User: The target is a eukaryotic N6-adenine methyltransferase, possibly just one domain of it: MDSPNEPVASVMDIPRKNRFLARTREKWELNQYWYAPSTIAMLTKEIEEHATKVAFLSTPSVWFSLDNQEIKQRSFFFDVDIQWEKHSNFVNWNYNQPTQIEVKMHHEFDCVVIDPPFVTSEVWAKYAEATLLLLKDGGKIILSTIPENAQILKQMLNVEPQTFQPSVPHLVYQYKFFTNYNSTNFSSVNPEVESC

The starting binder is a nanobody of 118 residues: EVQLVESGGGLVQPGRSLTLSCAASGFTIEFGYMGWYRQAPGKQRELVAAILISLKEYADSVKGRFTISRDNAKNSIYLQMNSLRPEDTALYYCARGYPFYTQEGAVWGQGTQVTVSS

Where does it sit on the target?

Expert: It lies against two helical stretches of the target, one bearing Ala125, Glu129 and Leu132, the other Ile152, Lys154, Gln155 and Met156. Target loops around Leu135 and Asn158 adjoin them. Residues are numbered sequentially along each chain, not by an antibody scheme. All structures and binding changes here are computed, not measured.

User: What does the binder edit Tyr98Gln do to binding?

Expert: It weakens predicted binding. Tyr98, in the binder's CDR3 loop, rests against target Lys154 and Asn158. Glutamine keeps a polar tip but lacks the broad ring. The variant cannot be placed reliably, so its contacts are unknown.

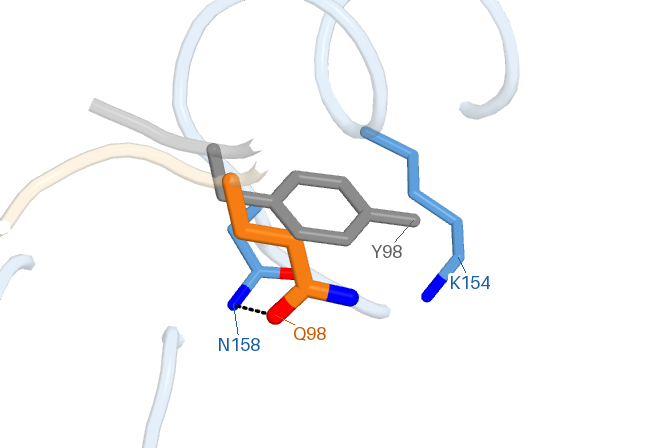
Tyr98Gln, with the old side chain in gray, the new one in orange, and target Lys154 and Asn158 in blue. The close-ups each come from a single predicted structure, whose polar contacts are dashed; the text goes by what most predictions agree on, which may be fewer bonds.

User: How's binding affected by Phe100Ile?

Expert: Negatively, by prediction. Phe100 in CDR3 lies against target Leu132 and Leu135, whereas isoleucine only grazes His107, Asp137 and Gly138. Binder Tyr101 picks up Leu135, apparently without making up for the lost ring.

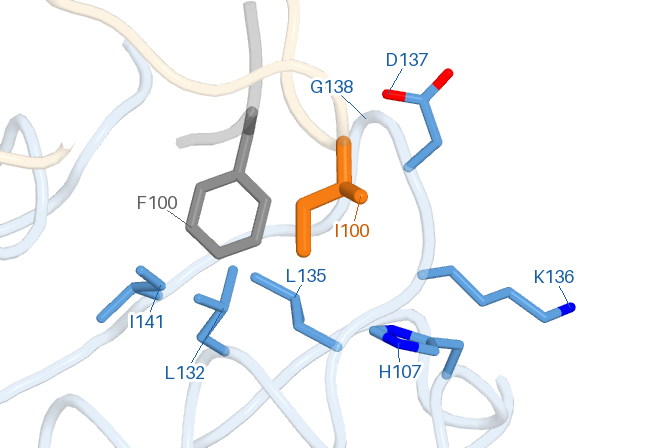
Phe100Ile, with target residues including His107, Leu132, Leu135, Asp137 and Gly138.

User: In which direction does Phe31Ile push binding?

Expert: Sharply downward, as modelled. Phe31 in CDR1 nestles against a hydrophobic patch formed by target Ala125, Ile152 and Met156. No dependable arrangement emerges with isoleucine, which suggests that the patch needs the ring's reach or shape as well as its hydrophobicity.

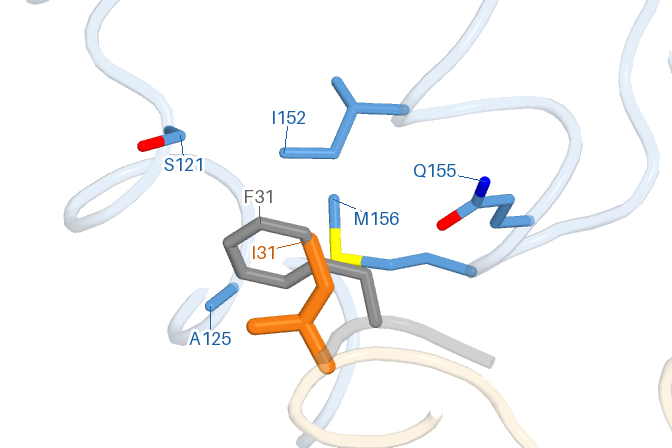
Phe31Ile, with target residues including Ala125, Ile152 and Met156.

User: What does Tyr98Ile do to binding?

Expert: It greatly weakens predicted binding. A short, branched side chain replaces the ring that meets target Lys154 and Asn158, and the binder's placement becomes uncertain. Being nonpolar does not seem to be enough here.

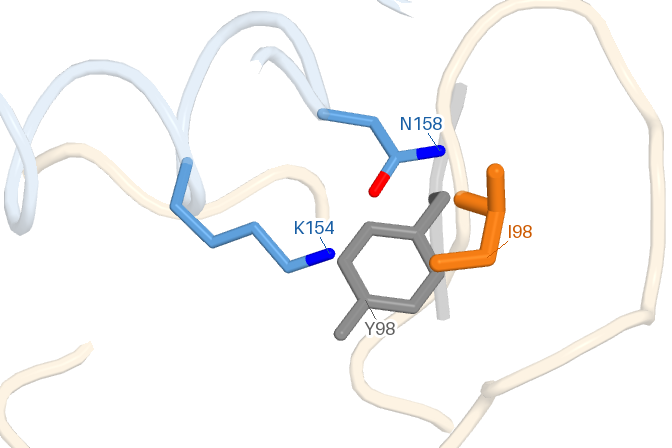
Tyr98Ile, with target Lys154 and Asn158.

User: How's binding affected by Tyr101Glu?

Expert: Positively, in the prediction, making this the best design so far, on which the next edit builds. Tyr101 in CDR3 only brushes target Asn158, while glutamate forms a hydrogen bond with it. A carboxylate is a good acceptor for an asparagine's amide, which may explain the gain.

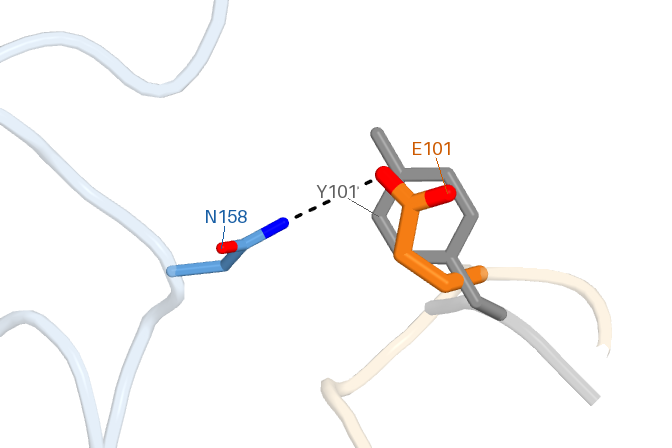
Tyr101Glu, with target Asn158.

User: In which direction does Tyr98Arg push binding?

Expert: Downward, as computed. Arginine lies against target Leu132 instead of Lys154 and Asn158, and the binder shifts. Its Tyr33 gains a backbone hydrogen bond with target Gln155 and its Leu52 reaches Ala128, but its Phe31, Pro99 and Phe100 lose target Ser121, Met156 and Lys136, respectively. The new contacts appear not to repay the old.

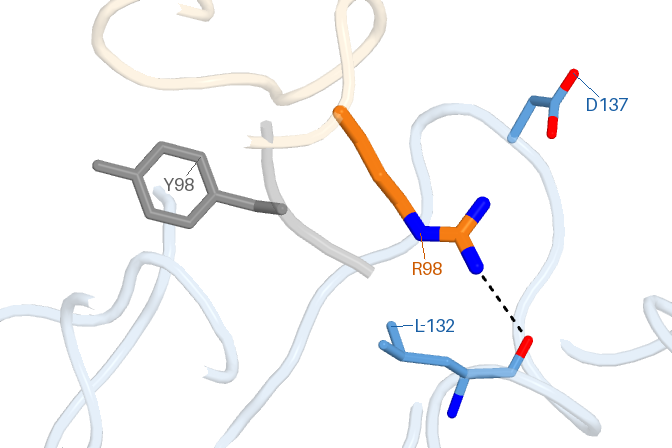
Tyr98Arg, with the old binder overlaid on the new pose beside target Leu132 and Asp137.

User: What does Tyr98Ser do to binding?

Expert: It is predicted to weaken binding severely. Serine retains a hydroxyl but offers little surface to lay against target Lys154 and Asn158. There is no trustworthy structure to inspect, but the result fits a need for tyrosine's ring.

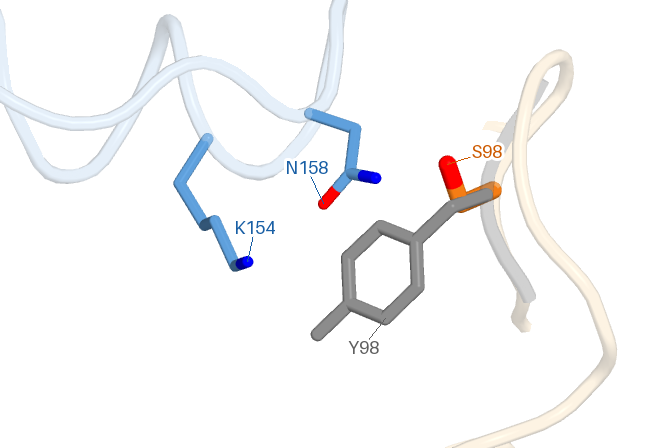
Tyr98Ser, with target Lys154 and Asn158.

User: How's binding affected by Ser54Glu?

Expert: It isn't, really, in the prediction, so serine stays. Ser54 in CDR2 hydrogen-bonds to target Glu129 through both backbone and side chain. Glutamate keeps only the backbone bond, while binder Ile53 gains contact with target Met156. The side-chain bond therefore looks dispensable.

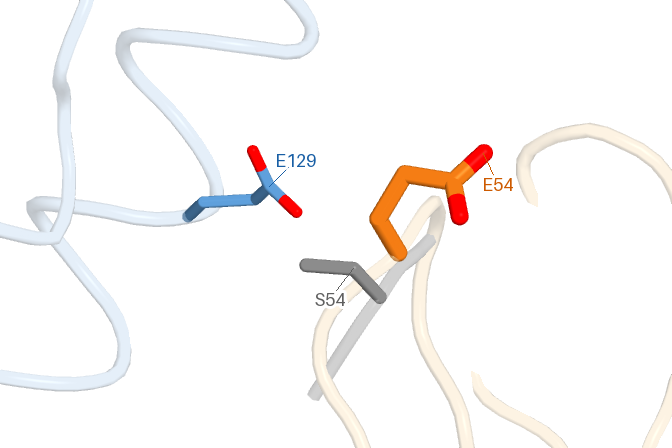
Ser54Glu, with target Glu129.

User: In which direction does Ile53Val push binding?

Expert: Nowhere; predicted binding stays put, and isoleucine is retained. Either side chain at this CDR2 position sits against target Ala125 and Glu129, and with valine, binder Pro99 also meets target Leu157. Isoleucine's extra carbon seems to add little.

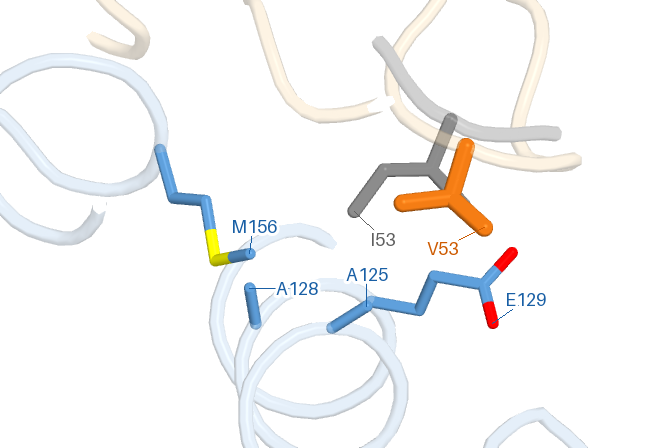
Ile53Val, with target Ala125, Ala128, Glu129 and Met156.

User: What does Tyr33Phe do to binding?

Expert: It weakens modelled binding a great deal. Tyr33 in CDR1 only skims target Gln155; without the hydroxyl, the ring settles on Leu132. Binder Leu52 gains target Ala128, and binder Glu57 and Tyr98 hydrogen-bond to target His107 and the Met156 backbone, respectively. Meanwhile, binder Phe31, Tyr98 and Pro99 lose their respective contacts with Ser121, Lys154 and Met156. The hydroxyl may help position the loops, though these exchanges do not explain so large a drop.

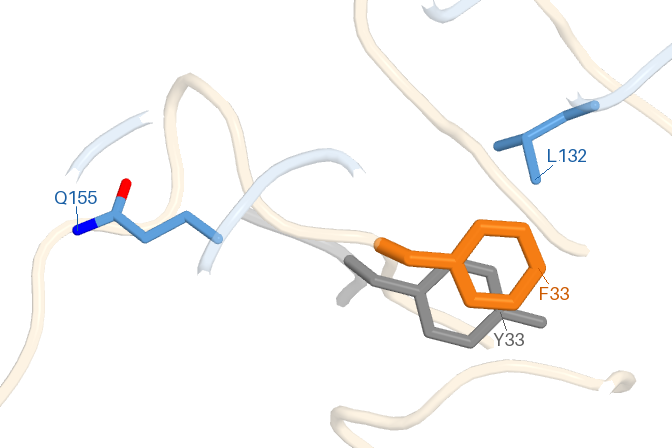
Tyr33Phe, with target Leu132 and Gln155.

User: How's binding affected by Phe100Gly?

Expert: Very positively, by prediction, and the edit joins Tyr101Glu in the best design so far. The ring's contacts with target Leu132, Leu135, Lys136 and Asp137 give way to a backbone-to-backbone hydrogen bond with Gly138. Binder Arg96 bonds to the backbone of target Gln155, binder Tyr98 leans on that same residue, and binder Leu52 reaches Ala128. Contacts from binder Phe31 to Ser121, Tyr98 to Lys154 and Pro99 to Met156 disappear. Glycine's small size and flexibility may let CDR3 approach the target loop in a way that neither phenylalanine nor isoleucine allows.

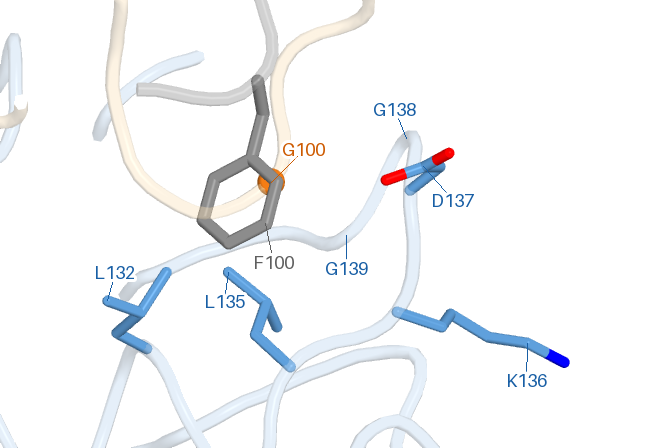
Phe100Gly, with target Leu132 and the loop from Leu135 to Gly139.

User: In which direction does Glu101Tyr push binding?

Expert: Downward, as modelled, so glutamate stays. Restoring tyrosine trades the hydrogen bond to target Asn158 for a glancing contact with Asn180. A new hydrogen bond from binder Glu57 to target His107 apparently fails to compensate.

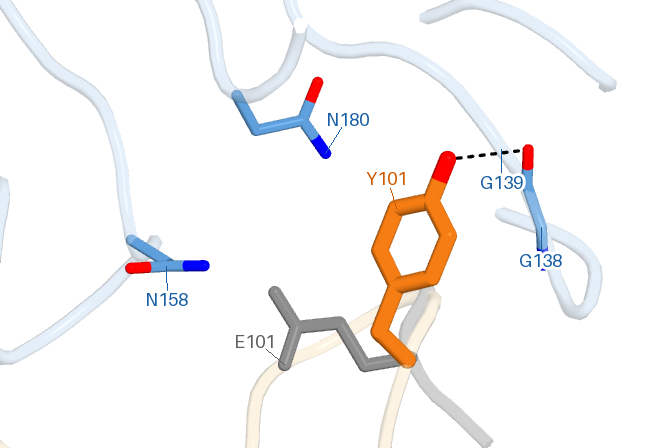
Glu101Tyr, with target Gly138, Gly139, Asn158 and Asn180.

User: What does Leu52Phe do to binding?

Expert: It strengthens predicted binding and is carried into the best design so far. Leu52 in CDR2 touches target Ala128 and Leu132; phenylalanine keeps both and extends to Glu129 and Met156. The larger ring bridges the two helical stretches, which probably outweighs binder Leu55 losing its Leu132 contact and its backbone hydrogen bond to Glu129.

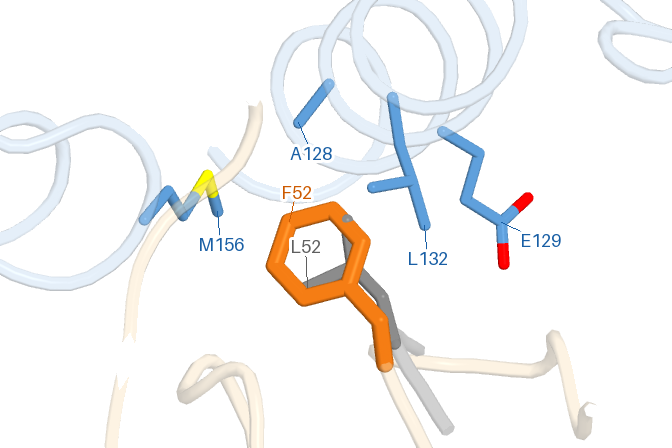
Leu52Phe, with target Ala128, Glu129, Leu132 and Met156.

User: With Phe52 in place, how's binding affected by Glu101Tyr?

Expert: Hardly at all, as computed, and glutamate is kept. The hydrogen bond to target Asn158 goes again, along with binder Tyr98's contact with Gln155, but this time tyrosine rests against target Gly138. That may offset the losses, so glutamate's advantage seems to depend on the surrounding interface.

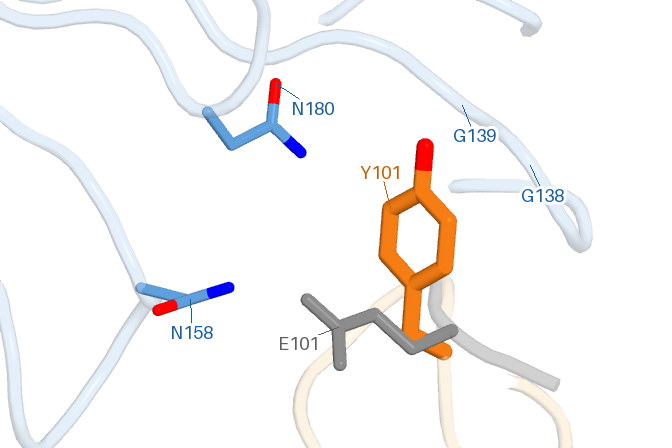
Glu101Tyr in the Phe52 binder, with target Gly138, Gly139, Asn158 and Asn180.

User: In which direction does Gly100Thr push binding?

Expert: Downward, in the prediction. Threonine preserves the backbone hydrogen bond with target Gly138 and adds contact with Leu135, while binder Leu55 regains Leu132. However, binder Tyr98 and Pro99 both lose target Leu157, and binder Phe52 loses Glu129. Making room for the side chain plausibly disturbs the fit nearby.

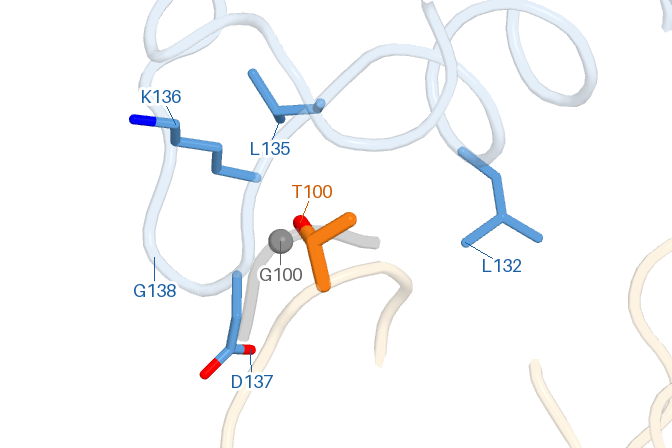
Gly100Thr, with target Leu132 and the loop from Leu135 to Gly138.

User: What does Gly32Ala do to binding?

Expert: Nothing notable; predicted binding holds steady, and glycine remains. Either residue at this CDR1 position makes only marginal contact with target Gln155. The added methyl seems tolerated, although binder Tyr98 loses its own contact with Gln155.

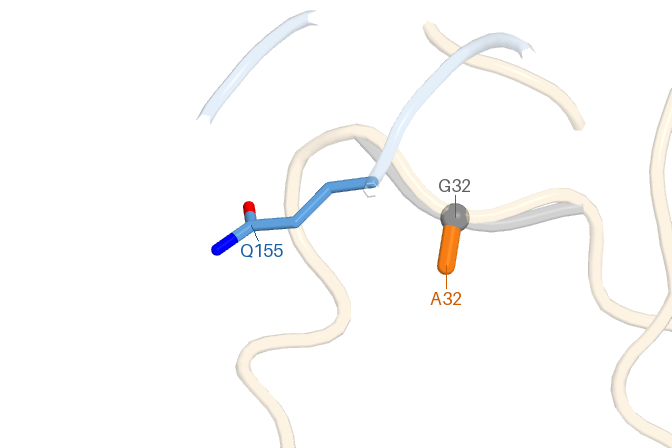
Gly32Ala, with target Gln155.

User: How's binding affected by Leu55Ala?

Expert: Negatively, as modelled. Leu55 in CDR2 covers target Thr99, Glu129 and Leu133, whereas alanine offers just a backbone hydrogen bond to Glu129. A methyl group is probably too short to bury that surface.

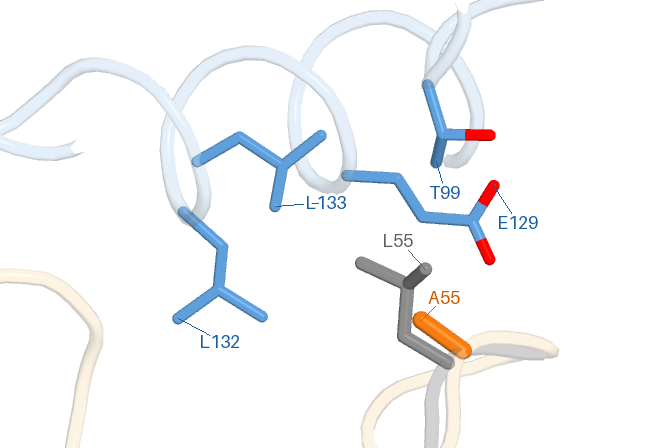
Leu55Ala, with target Thr99, Glu129, Leu132 and Leu133.

User: Which design comes out best overall?

Expert: The one carrying Leu52Phe + Phe100Gly + Tyr101Glu. It is predicted to bind far better than the start, and its interface is modelled with confidence.

Its sequence is: EVQLVESGGGLVQPGRSLTLSCAASGFTIEFGYMGWYRQAPGKQRELVAAIFISLKEYADSVKGRFTISRDNAKNSIYLQMNSLRPEDTALYYCARGYPGETQEGAVWGQGTQVTVSS

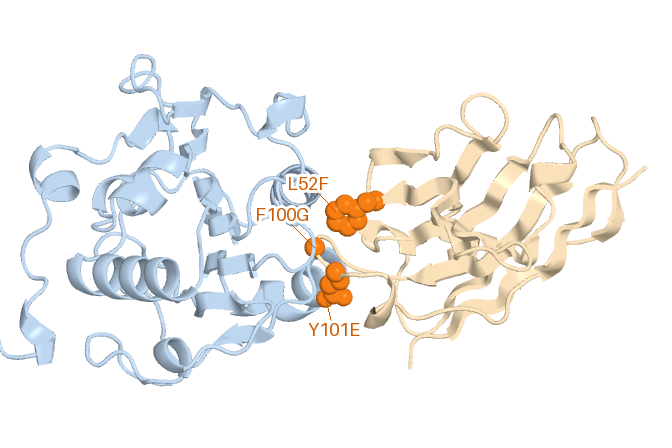
The whole final complex, with the target in pale blue, the binder in pale orange and the side chains that differ from the start as orange spheres.

User: What does this target want from a binder?

Expert: The predictions favor aromatic rings across the target's helices: binder Phe31 against Ala125, Ile152 and Met156, and binder Phe52 spanning Ala128, Glu129, Leu132 and Met156. They also favor keeping the hydroxyl of binder Tyr33, whose side chain meets target Leu132 in the final design, and leucine's bulk at binder position 55.

In CDR3, they favor Tyr98 against target Gln155, Leu157 and Asn158, and glycine at position 100, pairing its backbone with target Gly138. Between them, binder Pro99 touches target Leu132 and Leu157, though no variant tests it. Binder Glu101 supplies a hydrogen bond to target Asn158, but tyrosine does about as well once Phe52 is present.

The binder has some latitude for alanine at 32, valine at 53 or glutamate at 54. The predictions argue against isoleucine at 31, phenylalanine at 33, alanine at 55, any of glutamine, isoleucine, arginine or serine at 98, and bulky or branched side chains at 100.